The target is a glyoxalase/bleomycin resistance protein/dioxygenase from Actinomycetota.

Target sequence: MARMNPKLTHFAINADDVDATQAFYRAVFGWQFQDYGPPGFVQILDASGSAPIGAIQQRRQLLDDEPTRGFECTFGVDDVEAVRERVLAAGGRILMEKFTISKVGTLIAFEDPGGNPALAMEYDDDAE

Starting binder sequence: NKKEELEKALEKFKKYLKKAKKYSKKKGFSKRDFRINSAHFLLFISNNLKKKYGGDDDDDEDKKLVQKYIQKMAEFYQEIAQ

The two are predicted to dock like this:
Amino acid sequence: MARMNPKLTHFAINADDVDATQAFYRAVFGWQFQDYGPPGFVQILDASGSAPIGAIQQRRQLLDDEPTRGFECTFGVDDVEAVRERVLAAGGRILMEKFTISKVGTLIAFEDPGGNPALAMEYDDDAE
Amino acid sequence: NKKEELEKALEKFKKYLKKAKKYSKKKGFSKRDFRINSAHFLLFISNNLKKKYGGDDDDDEDKKLVQKYIQKMAEFYQEIAQ
Repeated sequence: MARMNPKLTHFAINADDVDATQAFYRAVFGWQFQDYGPPGFVQILDASGSAPIGAIQQRRQLLDDEPTRGFECTFGVDDVEAVRERVLAAGGRILMEKFTISKVGTLIAFEDPGGNPALAMEYDDDAE
Repeated sequence: NKKEELEKALEKFKKYLKKAKKYSKKKGFSKRDFRINSAHFLLFISNNLKKKYGGDDDDDEDKKLVQKYIQKMAEFYQEIAQ
């Protein structure tokens, strides 16, 4: 059984209007932002600008026939296949099967029994 | 054509990630923070490319072409994240 100490490593705010959402959280939380490039993806920094904490991204769909609402939280794990098996055994379901980017890592998305989507990622420089 | 568009996307990705690295150094972000955030940026780009250029379910050649460019982006990510 994999040793489990997952921590939140990233969160993504899904937005239909990325610019409006950025302005909202700047006003409400004082977050700072870095726009490195393409429309639809903006890095979130804490209010002091000292650390990246997540991203605002153009809305995607993880649940069937339903846009993703809320924040997609990604948890770093040591063994994503073990997590996948535990999700199924605990009454969850897989929304996105293992997706590997070579030399970056492997990611799954799942839904818990409460209807919430979440992600687990094994960051792996040796991923195939 | 799709190959030309994917070449443009690859060059833009490299430019964006260089900019992100420069900013990360300026702000003093840890290597771990840079790697995590850059990996999620690559995942975002990868999903967009698959959706835009990956063709229908029975279009294996388009899927292979997209995967080739995602691999090129991942190789650059490894280079710059060192």

Every structure and binding outcome described here comes from computation, and none has been measured.

## Variant 1: R32L + I45T + Q78K

Against the starting design, our first reference, R32L + I45T + Q78K is a poorer predicted binder. Binder residues R32 and I45 only graze the target, while Q78, in helix 3, hydrogen bonds to the backbone of target K103. A lysine there might repel K103, but the variant cannot be placed reliably, so the cause stays open.

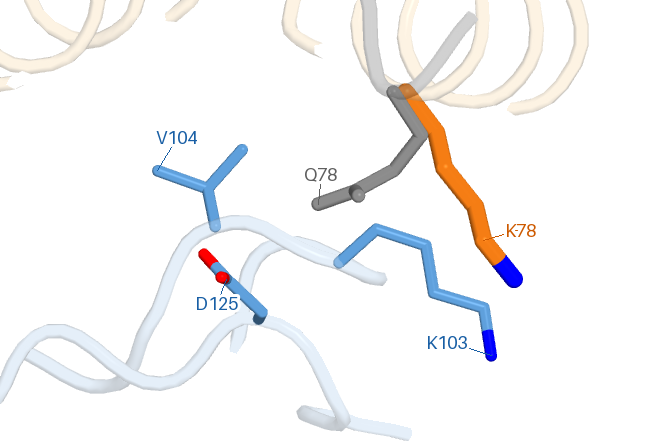
Q78K near target K103, V104 and D125, with the old side chain gray, the new one orange and target residues blue. Dashes in these pictures mark polar contacts in a single prediction; some don't hold up in repeat predictions, and the text doesn't count them.

## Variant 2: Y16W

Y16W is predicted to stabilize the complex. In helix 1, the tyrosine lies against target Y36, G37 and P38. Tryptophan keeps these and reaches P39, while binder K19 also meets target Y36. The broader ring probably covers this proline-rich loop better. This becomes the reference.

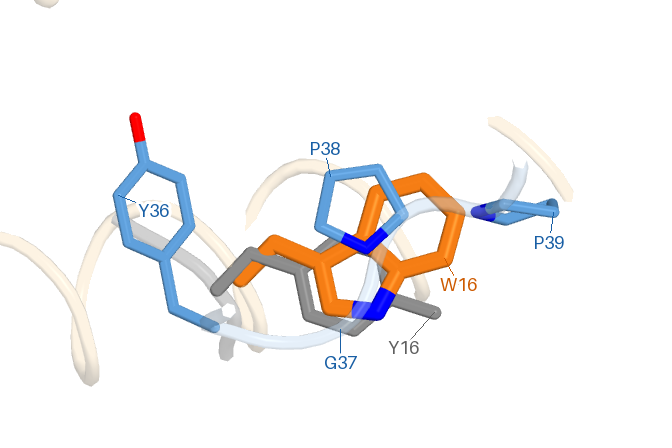
Y16W beside target Y36, G37, P38 and P39.

## Variant 3: I36S

I36S makes a far poorer predicted binder. The isoleucine, in helix 2, rests against target T9 and Y123. Small, polar serine probably cannot fill that space, and no dependable binding arrangement emerges.

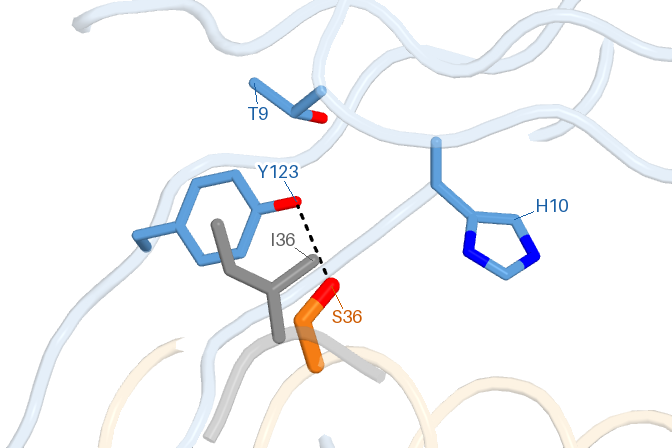
I36S with target T9, H10 and Y123.

## Variant 4: Y23H + H40E + Q67L

Together, Y23H + H40E + Q67L are predicted to destabilize the complex. Binder Y23 covers target Q34 and L45, and Q67 is peripheral. Binder H40 sits among target H10, T74 and Y123, hydrogen bonding to the last. Burying a charge there could be costly, though the variant's position is uncertain and no substitution is isolated.

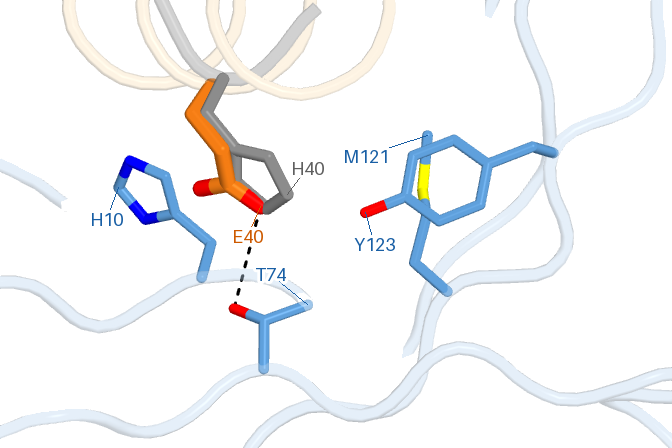
H40E among target H10, T74, M121 and Y123.

## Variant 5: H40Q

H40Q alone also gives a poorer predicted binder. Glutamine stays against target H10 and hydrogen bonds to T74, but loses Y123. Binder K19 and I70 lose contacts too. Since a polar replacement is not enough, the flat histidine ring itself may suit this site.

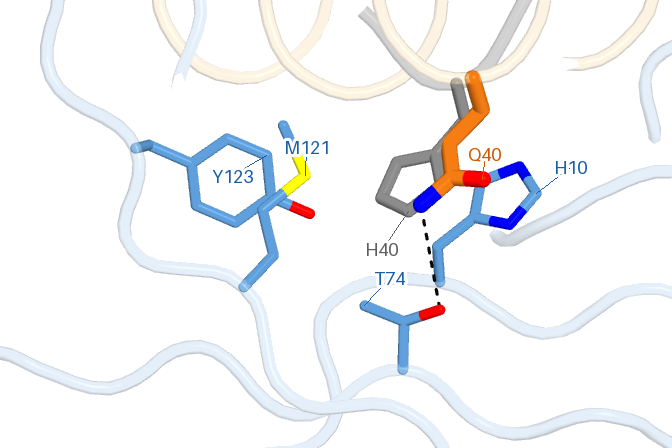
H40Q with target H10, T74, M121 and Y123.

## Variant 6: A20E + L42N + F44M

A large predicted destabilization follows A20E + L42N + F44M, with no trustworthy placement. In the reference, binder A20 touches target Y36, L42 touches I101, and F44 lies against G40, F41 and Q57. Making two nonpolar residues polar while removing a ring plausibly disrupts this packing.

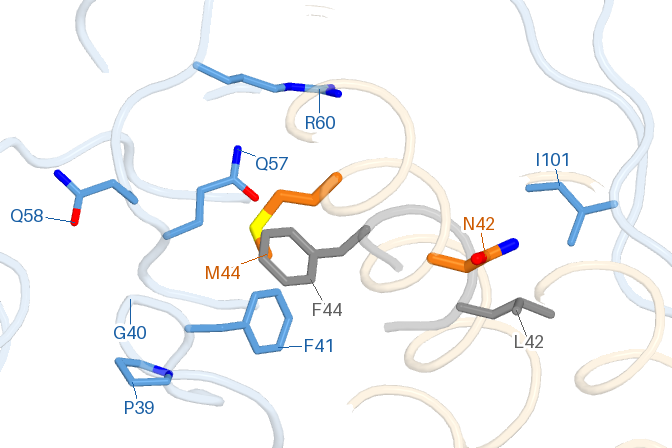
F44M and L42N near target G40, F41, Q57 and I101.

## Variant 7: N37S + E61D + Y77F

N37S + E61D + Y77F leaves predicted binding about unchanged, and the reference stays. Binder residue 37 trades contact with target P52 for a hydrogen bond to Q43, and residue 61 has no lasting target contact. Binder F77 still meets target V104, suggesting the tyrosine hydroxyl is dispensable.

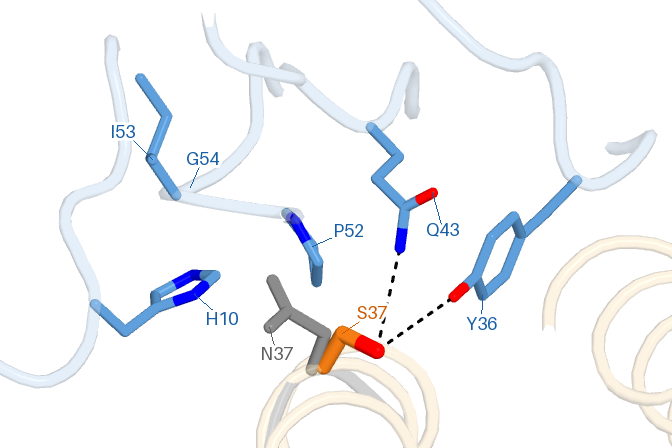
N37S near target Q43 and P52.

## Variant 8: W16Q + K27H + A74T

W16Q + K27H + A74T is a much poorer predicted binder, with no clear docking position. Binder K27 and A74 only skim the target, whereas W16 spans target Y36 to P39. Losing that ring is the likeliest cause, consistent with Y16W, though the other substitutions may contribute.

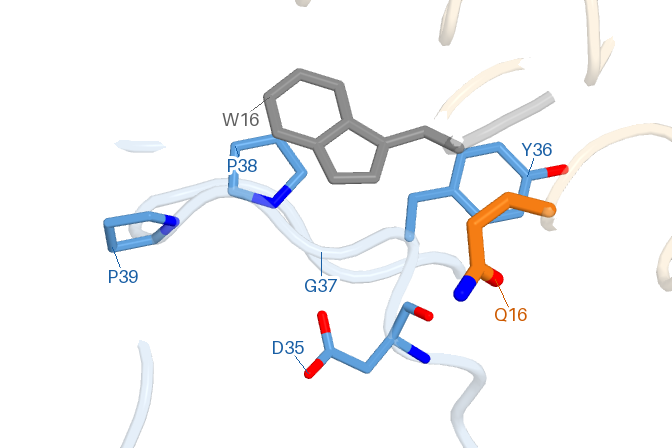
W16Q beside target Y36, G37, P38 and P39.

## Variant 9: K50E

K50E has little effect on predicted stability and is not kept. The lysine, in a binder loop, leans on target F99, which glutamate only brushes. Neither that contact nor the charge seems important.

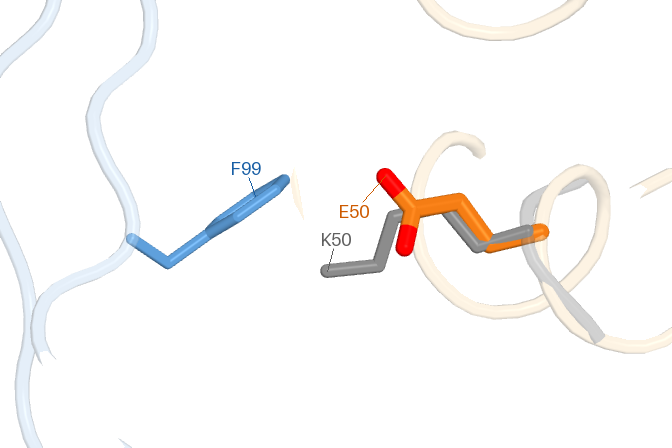
K50E next to target F99.

## Variant 10: F44L

F44L is predicted to destabilize the complex sharply. The phenylalanine, in helix 2, lies against target G40, F41 and Q57, and with leucine the binder finds no convincing position. Leucine is also hydrophobic, so the ring's size and flat shape probably matter.

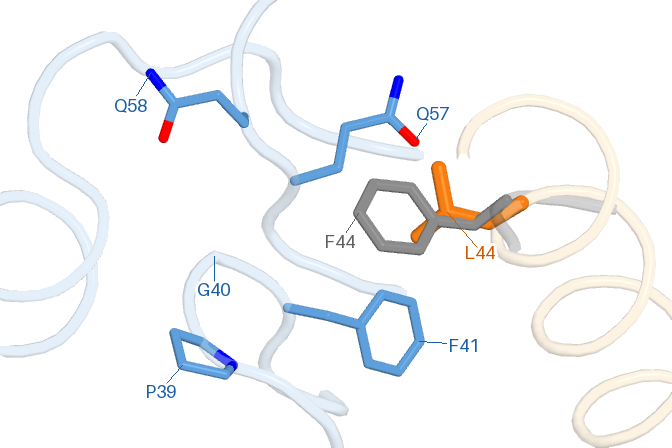
F44L with target G40, F41 and Q57.

## Variant 11: A20L + N37F + Q78E

A20L + N37F + Q78E yields a better predicted binder. Binder N37 rested against target P52, but F37 nestles among H10, Y36, F41, Q43 and G54, apparently filling a partly aromatic pocket. Binder L20 keeps target Y36, and E78 touches S102 and K103, whose charge it may complement. The phenylalanine changes the contacts most, but its share cannot be separated. All three enter the reference.

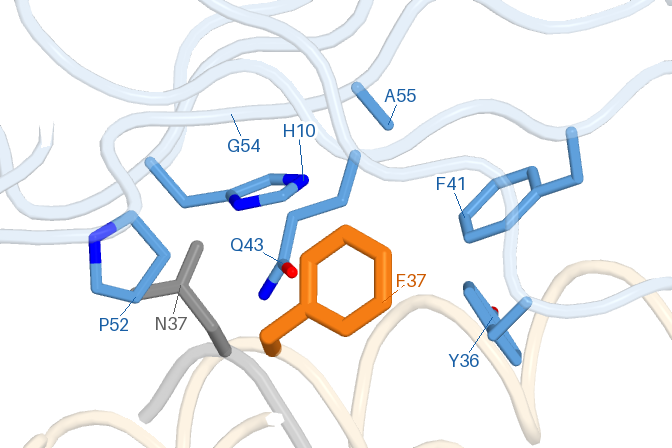
N37F among target H10, Y36, F41, Q43 and G54.

## Variant 12: F29Q + F41W + L42I

With F29Q + F41W + L42I, the design is a far poorer predicted binder. Binder residue 29, in a loop, gives up target L45 and A51 while hydrogen bonding to the S50 backbone. Binder W41 hydrogen bonds to the target Y36 backbone, and I42 keeps I101. Binder W16, L20 and F37 each lose contact, suggesting the new bonds do not repay the disturbed packing.

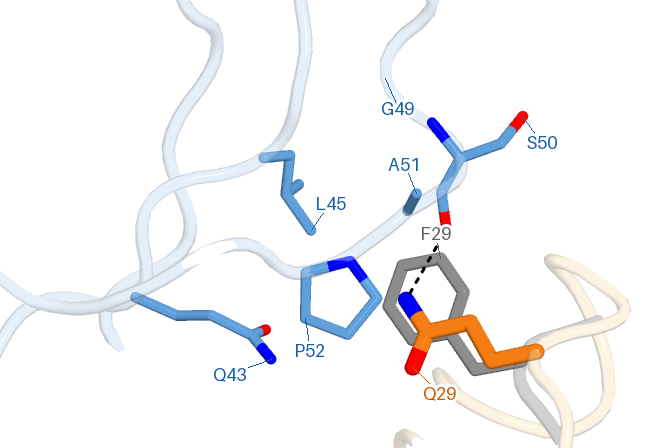
F29Q near target L45, S50, A51 and P52.

## Variant 13: Y77L

Y77L is predicted to stabilize the complex and becomes the reference. In helix 3, tyrosine touches target I101 and V104, while leucine keeps just I101. Meanwhile binder I36, H40 and F44 gain target H10, L107 and Q58, respectively. The smaller side chain may let helix 2 settle more closely.

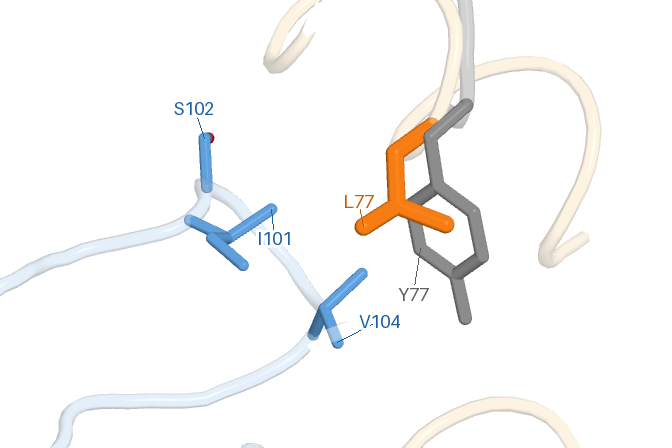
Y77L beside target I101, S102 and V104.

## Variant 14: R32E + L42A + E78F

R32E + L42A + E78F is predicted to destabilize the complex greatly. Binder residue 32 loses its faint contact with target Y123, and A42 no longer reaches F99 and I101. Binder F78 keeps target K103 but loses S102 and the complementary charge. Lost hydrophobic cover and lost attraction could both contribute.

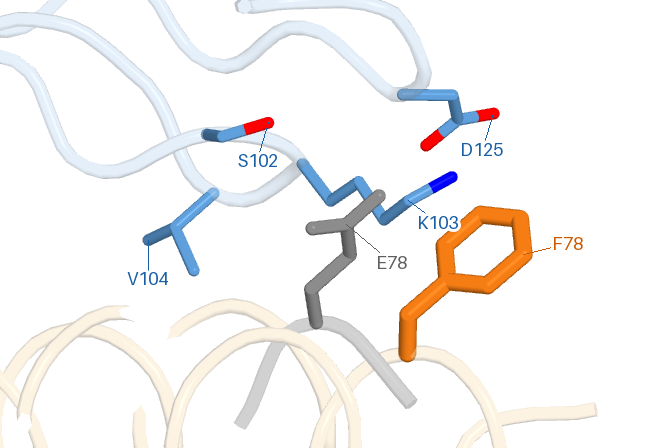
E78F near target S102, K103 and V104.

## Variant 15: R32L + F41L + E78D

A much poorer predicted binder results from R32L + F41L + E78D. Binder L32 gains contact with target Y123 and A127, but L41 loses Y36 and the shorter D78 loses S102. Binder W16, L20 and F37 shed the same contacts as in the F41W variant, hinting that phenylalanine at 41 supports its neighbors.

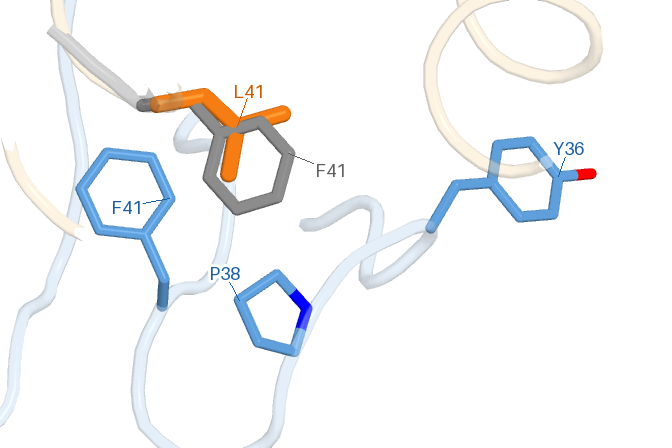
F41L with target Y36, P38 and F41.

## Variant 16: K27R + L43E + K51P

K27R + L43E + K51P is a better predicted binder. Binder K27 only grazed target G49, while R27 hydrogen bonds to its backbone and lies against L45. Binder E43 keeps leucine's contacts with target M96 and F99, adds L107 and forms a salt bridge with R60, which probably makes a charge acceptable beside this hydrophobic patch. Binder P51 has no lasting target contact. All three join the reference, their individual effects unresolved.

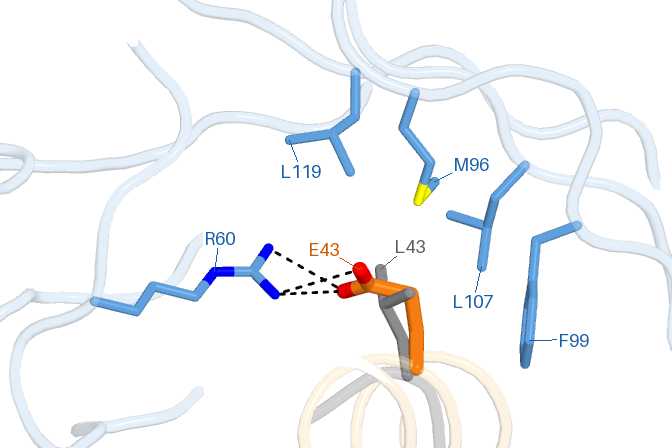
L43E among target R60, M96, F99 and L107.

## Variant 17: R27L + A39L + F41H

R27L + A39L + F41H is predicted to destabilize the complex strongly. Binder L27 loses the hydrogen bond to target G49, and H41 loses Y36. Binder A39 touched target M121, while L39 also reaches F99, I101, G105 and L107. Yet binder F37 loses target Y36 and G54, so the added bulk may displace the helix.

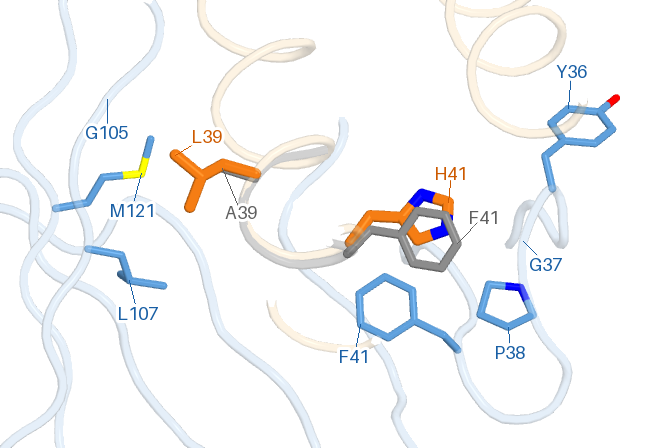
A39L and F41H near target Y36, P38, F41, L107 and M121.

## Variant 18: R32Y + L42E + Q82K

R32Y + L42E + Q82K is a far poorer predicted binder and cannot be positioned with confidence. In the reference, binder R32 touches target Y123, Q82 skims K103, and L42 covers F99 and I101. Placing a charge against those hydrophobic residues is a plausible cause, though it is not tested alone.

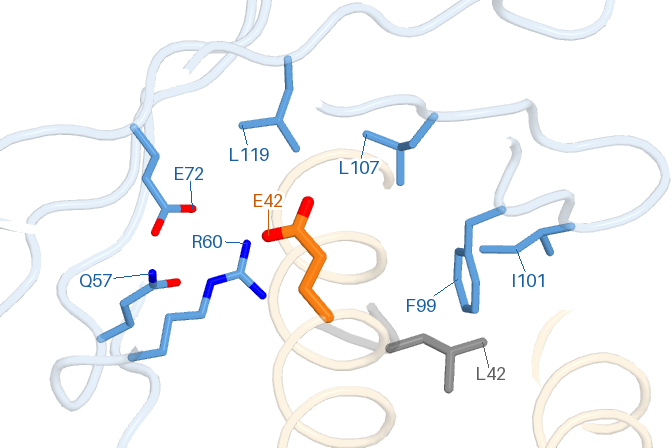
L42E laid onto the earlier design's pose, near target F99, I101 and L107.

## What the target wants

The best design is variant 16, a far better predicted binder than the start, with a confidently modelled interface. It carries Y16W + A20L + K27R + N37F + L43E + K51P + Y77L + Q78E.

Final sequence: NKKEELEKALEKFKKWLKKLKKYSKKRGFSKRDFRIFSAHFLEFISNNLKPKYGGDDDDDEDKKLVQKYIQKMAEFLEEIAQ

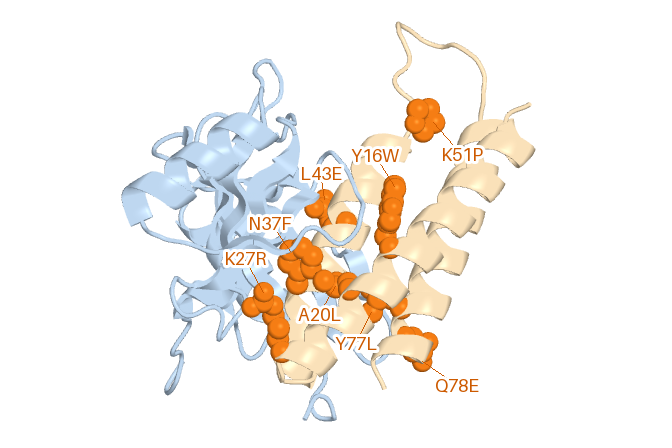
The final complex, with the target pale blue, the binder pale orange and side chains that differ from the start as orange spheres.

Single substitutions give the firmest guidance. The predictions favor tryptophan at binder position 16 over the target's Y36–P39 loop, and leucine at 77 beside target I101. Along helix 2, they favor isoleucine at 36 against target T9 and Y123, histidine at 40 beside H10 and T74, and phenylalanine at 44 against F41 and Q57.

Combined substitutions suggest keeping phenylalanines at binder positions 29, 37 and 41, and leucines at 20 and 42. Charged residues appear useful where the target offers a partner: binder R27 with the G49 backbone, E43 with R60, and E78 near K103.

The predictions argue against shrinking binder residues 36 or 44 and replacing the ring at 40. More tentatively, they disfavor polar residues at 16 or 42 and any of the tested replacements at 41. New hydrogen bonds or extra contacts seem a poor trade when they disturb the aromatic packing around target Y36 and F41.